Q: The target is the PID domain of human amyloid beta precursor protein binding family B member 1.

Target sequence: FAVRSLGWVEMTEEELAPGRSSVAVNNCIRQLSYHKNNLHDPMSGGWGEGKDLLLQLEDETLKLVEPQSQALLHAQPIISIRVWGVGRDSGRERDFAYVARDKLTQMLKCHVFRCEAPAKNIATSLHEICSKIMAERRNA

Starting minibinder: SEEAEDIIDELIRLFRRALYKFEEEGSISAVSLISQLFLYVFRLLEHPGKLLTEEDLEAYERELERV

The predicted pose of the binder on its target:
């Protein structure tokens, strides 16, 4: 999937409480649609705001790859993700977000991406992977 | 434990209902709920030490009605 990073927003554990997930993720998408300069981590592997990326789902992992070099910039195991979402407002159908704890800072970060295609396509692929994992693990 | 299996079964039912809303009704709002339900089921299958309360399950049911 061809995407552009819009940066990230810090989240709290309370925002991820049961029954609040879709509102919280969409609020992060809205914040980054109204652009703010909130990403300054030179040690994060160079995939911050404004970076064009390939988002790949392979080996049960969300991978961020630099398009020209094919260099792996970040690998996020899907099971380490806290939540993901797609923009539900009109005009944000191309926005995808996922939330994970940053290993360096221990901060919960909601990373937002603008997709070249409808962001629901990433969600569809994630749901297929989730269903497969669930079936395999429940039978163990 | 039997209590953890009952909670897992309920979460799987909610997951399937949320997935139906996304796939058949076109609900984009369901995407985040689907992800949380999946990830909670996975955690309970790996480490059944932290259980959802009945209030937490009711919160997910209310979210499902809104998506």
């Amino acid at each position: 999937f061809a995407v552009r990073s819009l940066g990230w927003v810090e989240m709290t554990e309370e925002e991820l409480a049961p029954g609040r997930s879709s509102v919280a993720v969409n609020n992060c998408i809205r914040q980054l649609s109204y652009h703010k300069n909130n990403l300054h981590d030179p040690m994060s592997g160079g995939w911050g705001e404004g970076k064009d990326l390939l988002l790949q789902l392979e080996d049960e992992t969300l991978k961020l790859v630099e398009p020209q070099s094919q260099a792996l910039l970040h690998a996020q195991p899907i099971i380490s993700i806290r939540v993901w979402g797609v923009g539900r407002d009109s005009g944000r159908e191309r926005d995808f977000a996922y939330v994970a704890r940053d290993k360096l800072t221990q901060m919960l970060k909601c990373h937002v991406f603008r997709c070249e295609a409808p962001a629901k396509n990433i969600a569809t692929s994630l749901h297929e992977i989730c269903s497969k994992i669930m079936a395999e693990r429940r039978n163990a | 434990s039997e209590e953890a299996e009952d909670i897992i079964d309920e979460l799987i039912r909610l997951f399937r209902r949320a997935l139906y809303k996304f796939e058949e009704e076109g609900s984009i709002s369901a995407v985040s709920l689907i992800s949380q339900l999946f990830l909670y089921v996975f955690r309970l299958l790996e480490h059944p030490g932290k259980l959802l309360t009945e209030e937490d399950l009711e919160a997910y049911e209310r979210e499902l009605e809104r998506v």

A: All structures and binding effects described here are computed predictions, not experimental measurements.

Q: What does the binder mutation R66S do?

A: It is predicted to be neutral. R66, in the binder's third helix, hydrogen bonds to the backbone of target G19, while the shorter serine makes no lasting contact. That bond appears dispensable, and the starting design remains the baseline.

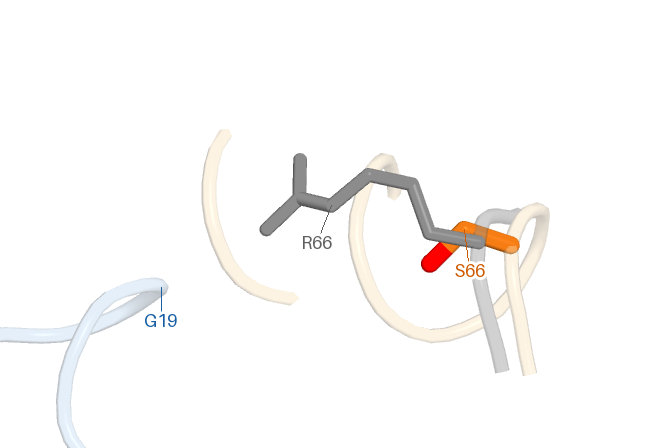
R66S beside target G19, with the old side chain in gray, the new one in orange and the target in blue. Dashes in these pictures mark polar contacts in a single prediction; only those that persist from model to model count as bonds in the text.

Q: What about V31S, in the second helix?

A: This design ranks about level with the baseline, so valine stays. Valine rests against target W84, G85 and A123, whereas serine hydrogen bonds to target W84 and H127. The polar contacts may make up for the lost packing.

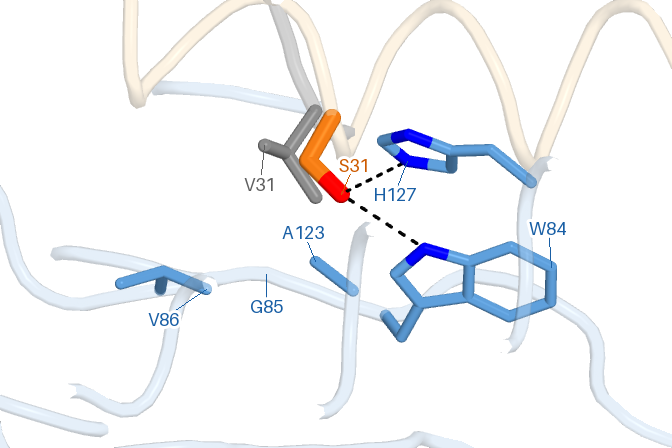
V31S with target W84, G85, A123 and H127.

Q: How does Q36E fare, further along that helix?

A: Predicted affinity is essentially unchanged, and the mutation is not kept. Glutamine hydrogen bonds to target S21 and the backbone of target L16. Glutamate still lies against S21 but bonds to the backbone of target G19 instead. Its similar size and polar tip probably let it fit the same space.

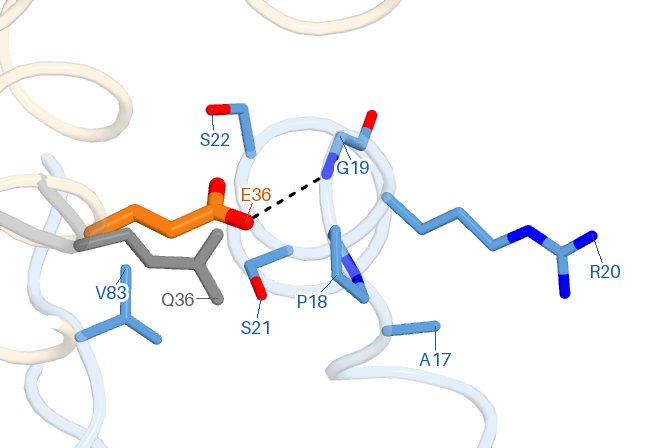
Q36E with target P18, G19, S21 and V83.

Q: And F22Y, in the first helix?

A: There is no predicted gain or loss, so the baseline stands. Phenylalanine packs against target K120 and H127. Tyrosine keeps the H127 contact and forms hydrogen bonds with target T124 and the K120 backbone. The shared aromatic ring may supply most of what this position needs.

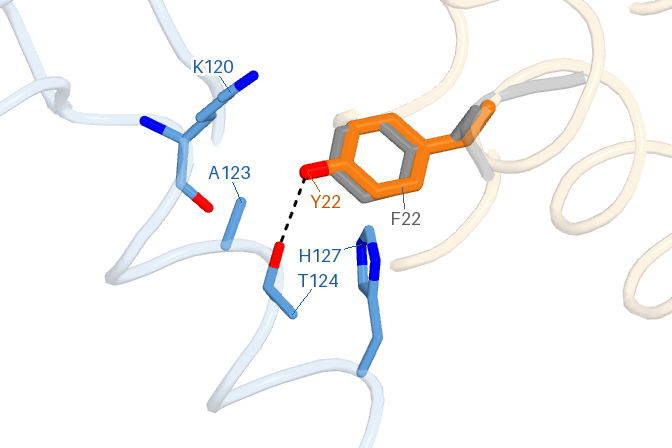
F22Y with target K120, T124 and H127.

Q: What happens when Q36E, E46A and D56E come together?

A: The combination is predicted to be neutral and is not carried forward. Binder E36 hydrogen bonds to target S21, and E56 sits against target P18 as the aspartate does. Alanine at binder position 46 gives up a salt bridge to target R137, which suggests that the bridge matters little, though the mutations could offset one another.

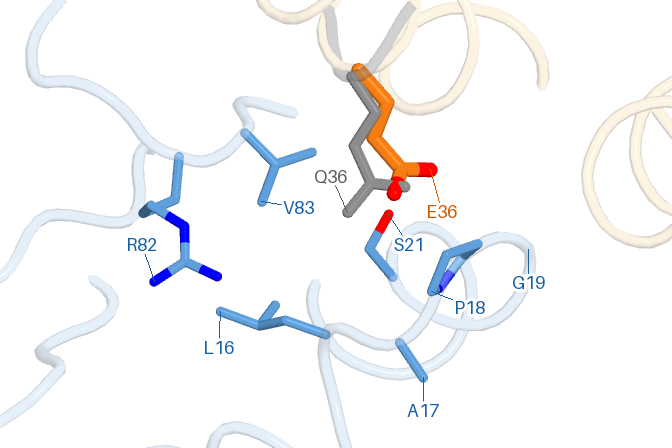
Q36E from the combined design, with target L16, S21 and V83.

Q: What does R43Q do in the second helix?

A: It ranks higher and becomes the baseline. Binder R43 holds a positive charge close to target R82, which is also positive. Glutamine is uncharged and has no persistent contact with the target, so the predicted gain plausibly comes from relieving repulsion.

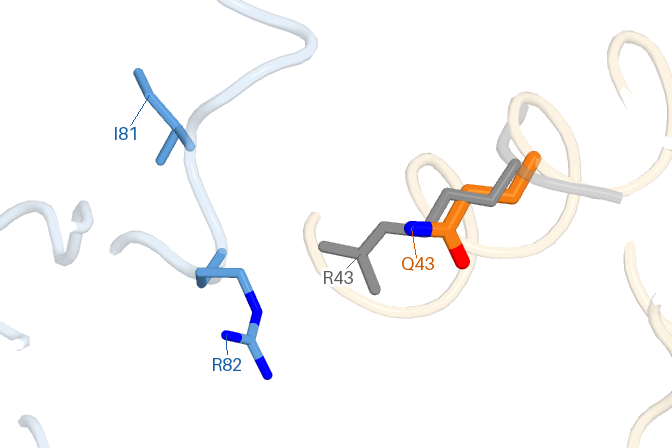
R43Q with target I81 and R82.

Q: How does A59W, in the third helix, compare with that baseline?

A: Predicted affinity decreases, so alanine stays. Alanine sits against P18 in a target loop, and tryptophan covers both P18 and G19. Elsewhere, binder I28 loses its packing against target V86 and K120, hinting that the bulky ring shifts how the binder sits.

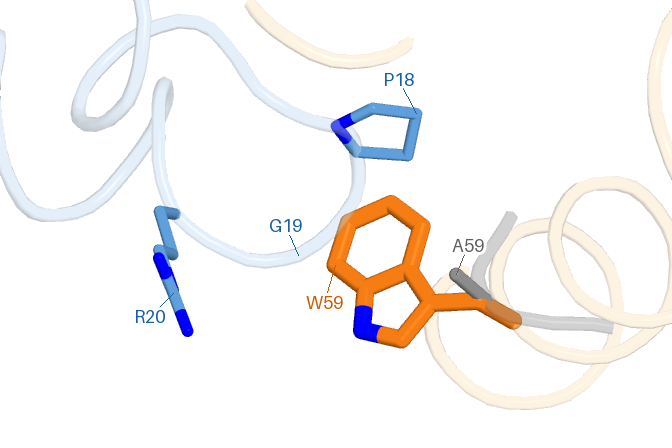
A59W with target P18, G19 and R20.

Q: What about D9E, in the first helix?

A: It is probably a predicted loss, and it is not kept. Aspartate forms a salt bridge with target R138, while glutamate, with the same charge on a longer chain, only grazes it. Geometry may be responsible, but other designs lose this bridge without ranking lower, so the explanation is uncertain.

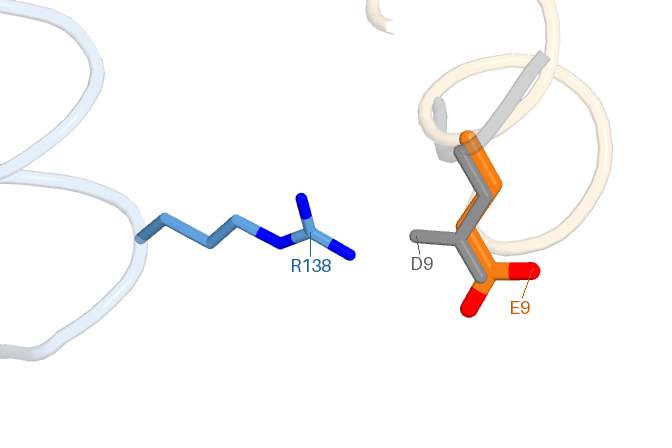
D9E with target R138.

Q: How does Q36F rank?

A: Far lower than the baseline. Glutamine's hydrogen bonds to target S21 and the L16 backbone disappear, and phenylalanine only brushes target L16, P18, S21, R82 and V83. The ring cannot replace those bonds and seems to find no snug packing in return.

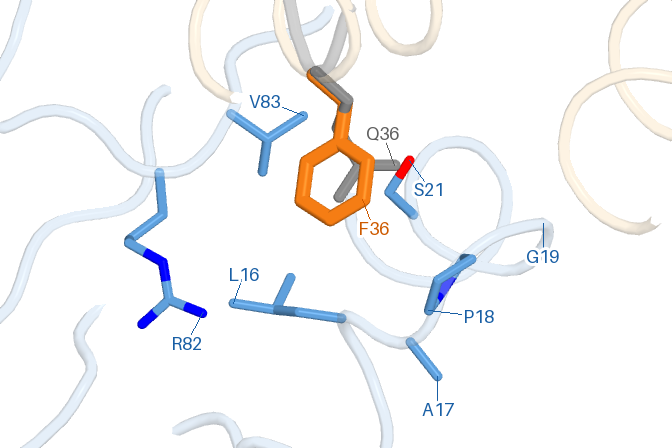
Q36F with target L16, P18, S21, R82 and V83.

Q: And Q36W?

A: This is also a large predicted loss, so glutamine stays. Tryptophan keeps a hydrogen bond to the backbone of target L16 and packs against target P18 and S21, but it lacks the bond to S21. Since glutamate is tolerated and both aromatics fare badly, the site likely needs a slim polar side chain more than any particular bond.

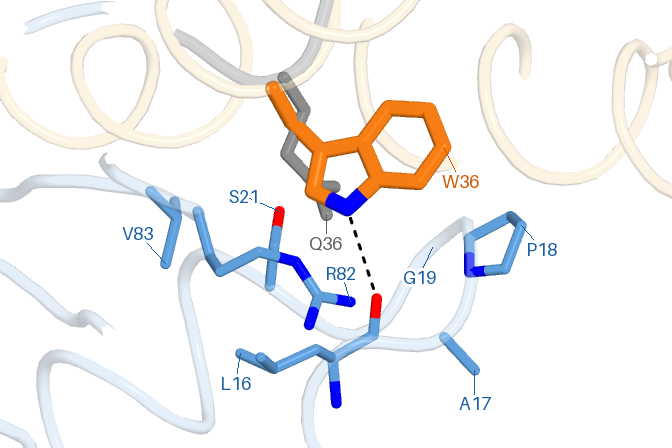
Q36W with target L16, P18 and S21.

Q: What comes of S32P, L39Y and V41I together, all in the second helix?

A: Predicted affinity increases, and all three enter the baseline. Proline stays against target S22 but gives up serine's hydrogen bond to the backbone of target W84. It sits near the start of the helix, where proline is more easily tolerated. Tyrosine keeps leucine's contact with target R82 and also reaches target S80, while isoleucine, like valine, meets target M134. A closer fit is plausible, but no single mutation can be given the credit.

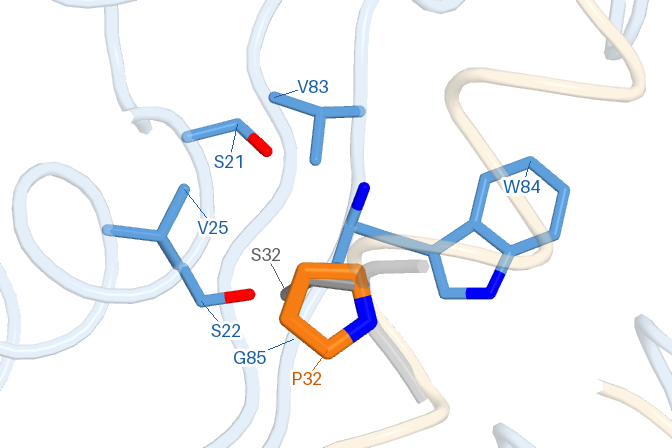
S32P with target S21, S22, W84 and G85.

Q: What about combining I12Y, Q43R and R66H?

A: The design ranks about the same, leaving the baseline in place. Binder Y12 packs against target M134 and R138, where isoleucine meets only M134. Neither R43 nor H66 of the binder holds a stable contact, and the residues they replace hardly reach the target. The restored arginine shows no close approach to target R82 here, which may explain why it is tolerated, although the other mutations could mask a cost.

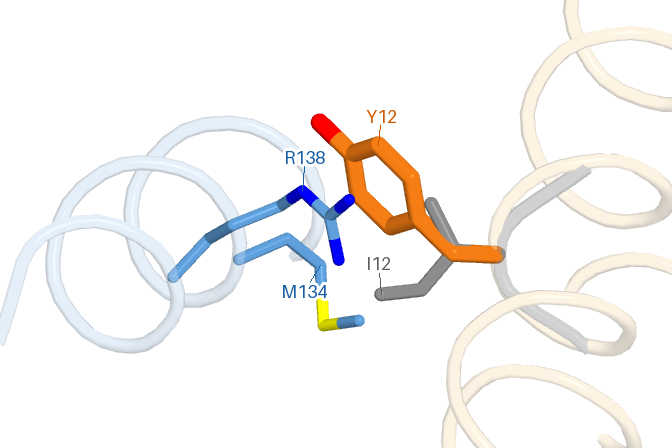
I12Y with target M134 and R138.

Q: What is predicted for L45Y, late in the second helix?

A: A neutral result, so leucine is retained. Leucine scarcely reaches target R137, while tyrosine lies against it and hydrogen bonds to it through the binder backbone. Meanwhile, binder F22 loses contact with target T124, and binder I41 with target M134, so the changes may cancel.

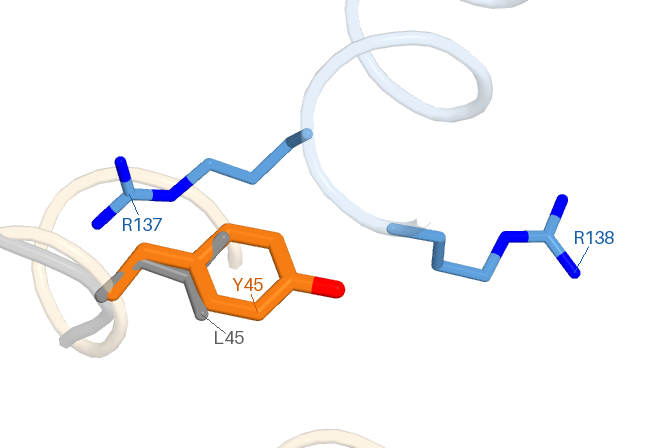
L45Y with target R137 and R138.

Q: How does F42M fare, a turn earlier in that helix?

A: It is predicted to be beneficial and joins the baseline. Phenylalanine contacts target I79, I133 and R137, whereas methionine contacts target I79 and M134. A flexible hydrophobic chain may settle into this patch more comfortably than a rigid ring. The design ranks higher even though binder E46 loses its salt bridge to target R137.

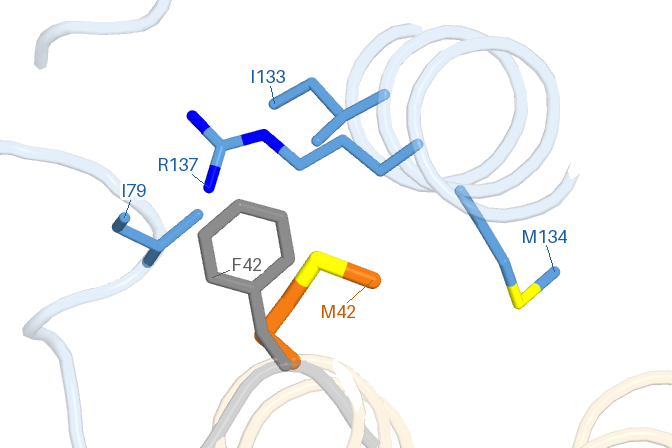
F42M with target I79, I133, M134 and R137.

Q: What does the nearby E46D do?

A: Predicted affinity holds steady, and the mutation is not adopted. Glutamate has no lasting target contact in this baseline, while aspartate forms a salt bridge with target R137. The bridge again seems to count for little, perhaps because water competes well for charges at the edge of an interface.

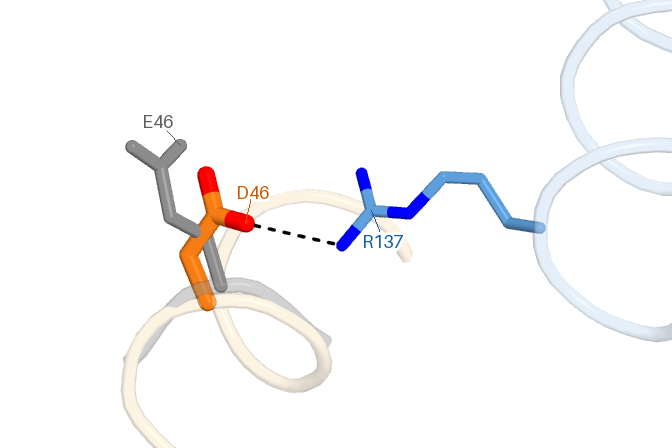
E46D with target R137.

Q: And R16E, in the binder's first helix?

A: The charge reversal is predicted to be neutral, so arginine stays. Neither side chain engages the target consistently, which probably explains why either charge is acceptable.

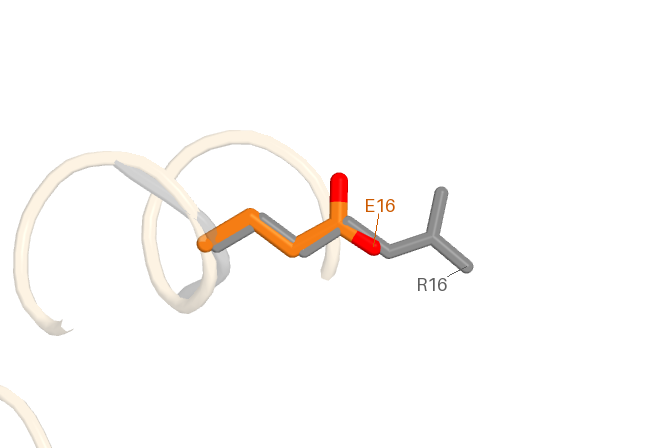
R16E, with no target residue near enough to be drawn.

Q: What does L45Y do now that the binder carries M42?

A: It again ranks level with the baseline and is left out. Tyrosine turns leucine's glancing contact with target R137 into real packing, while binder Q36 loses its hydrogen bond to the backbone of target L16. In neither background does the added contact bring a predicted gain.

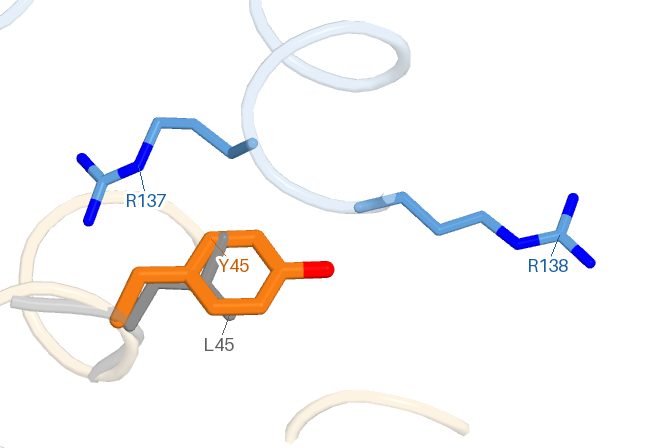
L45Y in the M42 binder, with target R137 and R138.

Q: How does P32I compare?

A: It ranks lower, so proline is kept. Proline rests against target S22 alone, while isoleucine touches target S21, S22, V25, V83 and G85. Wider contact need not mean a better fit: the branched side chain may crowd a spot that accommodates the more compact serine and proline.

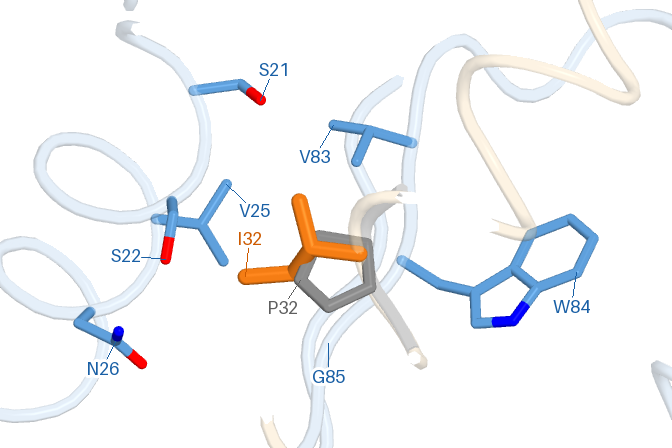
P32I with target S21, S22, V25, V83 and G85.

Q: What about Y39I?

A: It is predicted to be deleterious, and tyrosine stays. Tyrosine lies against target R82, whereas isoleucine contacts target I79 and I81 instead, and binder M42 loses its packing against I79. Leucine also reaches R82 in earlier designs, so the cost may come from leaving that arginine or from disturbing the neighboring methionine.

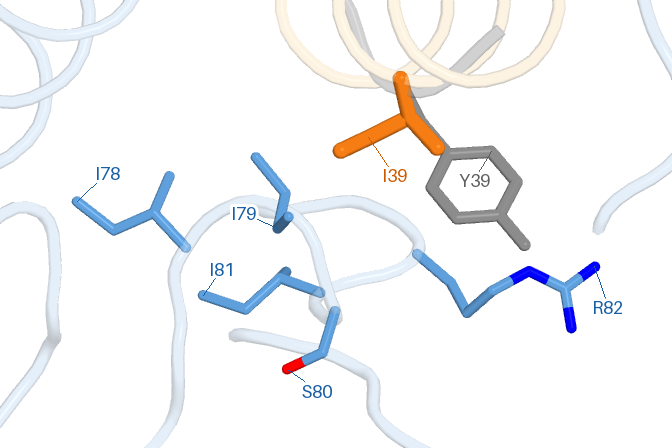
Y39I with target I79, S80, I81 and R82.

Q: Which design ranks highest overall?

A: The one carrying S32P, L39Y, V41I, F42M and R43Q. It ranks far higher than the starting design, and its interface is predicted with confidence.

Its sequence is: SEEAEDIIDELIRLFRRALYKFEEEGSISAVPLISQLFYYIMQLLEHPGKLLTEEDLEAYERELERV

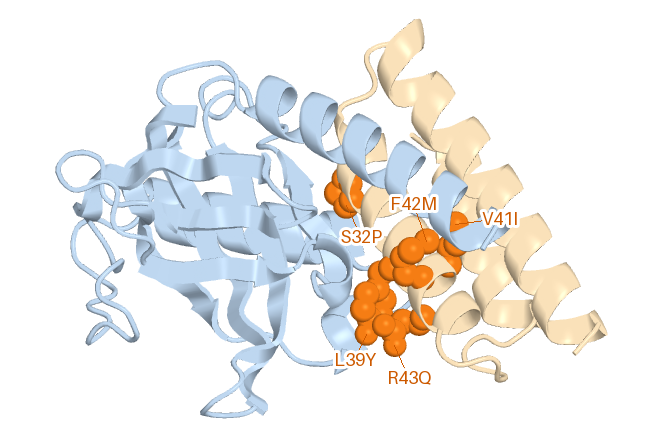
The whole final complex, with the target in pale blue, the binder in pale orange and side chains that differ from the start as orange spheres.

Q: What does this target want from a binder?

A: The predictions favor an interface centered on the binder's second helix. Its hydrophobic F38, I41 and M42 cover target I79, C130, I133 and M134, with methionine preferred to phenylalanine at position 42. Binder S35 hydrogen bonds to the backbone of target W84, and binder Q36 to target S21 and the L16 backbone. On one flank, binder F15, L19 and F22 pack along the target helix bearing H127 and M134. On the other, binder D56, A59 and Y60 meet target P18.

Within the binder, the predictions favor a compact residue at 32, a slim polar one at 36, tyrosine over isoleucine at 39, an uncharged residue at 43 and, tentatively, aspartate at 9. They argue against aromatics at 36, isoleucine at 32, tryptophan at 59 and a positive charge close to target R82. Extra hydrogen bonds from binder positions 22 and 31, or added contacts with target R137, bring no predicted gain, so the fit of the central side chains appears to matter more.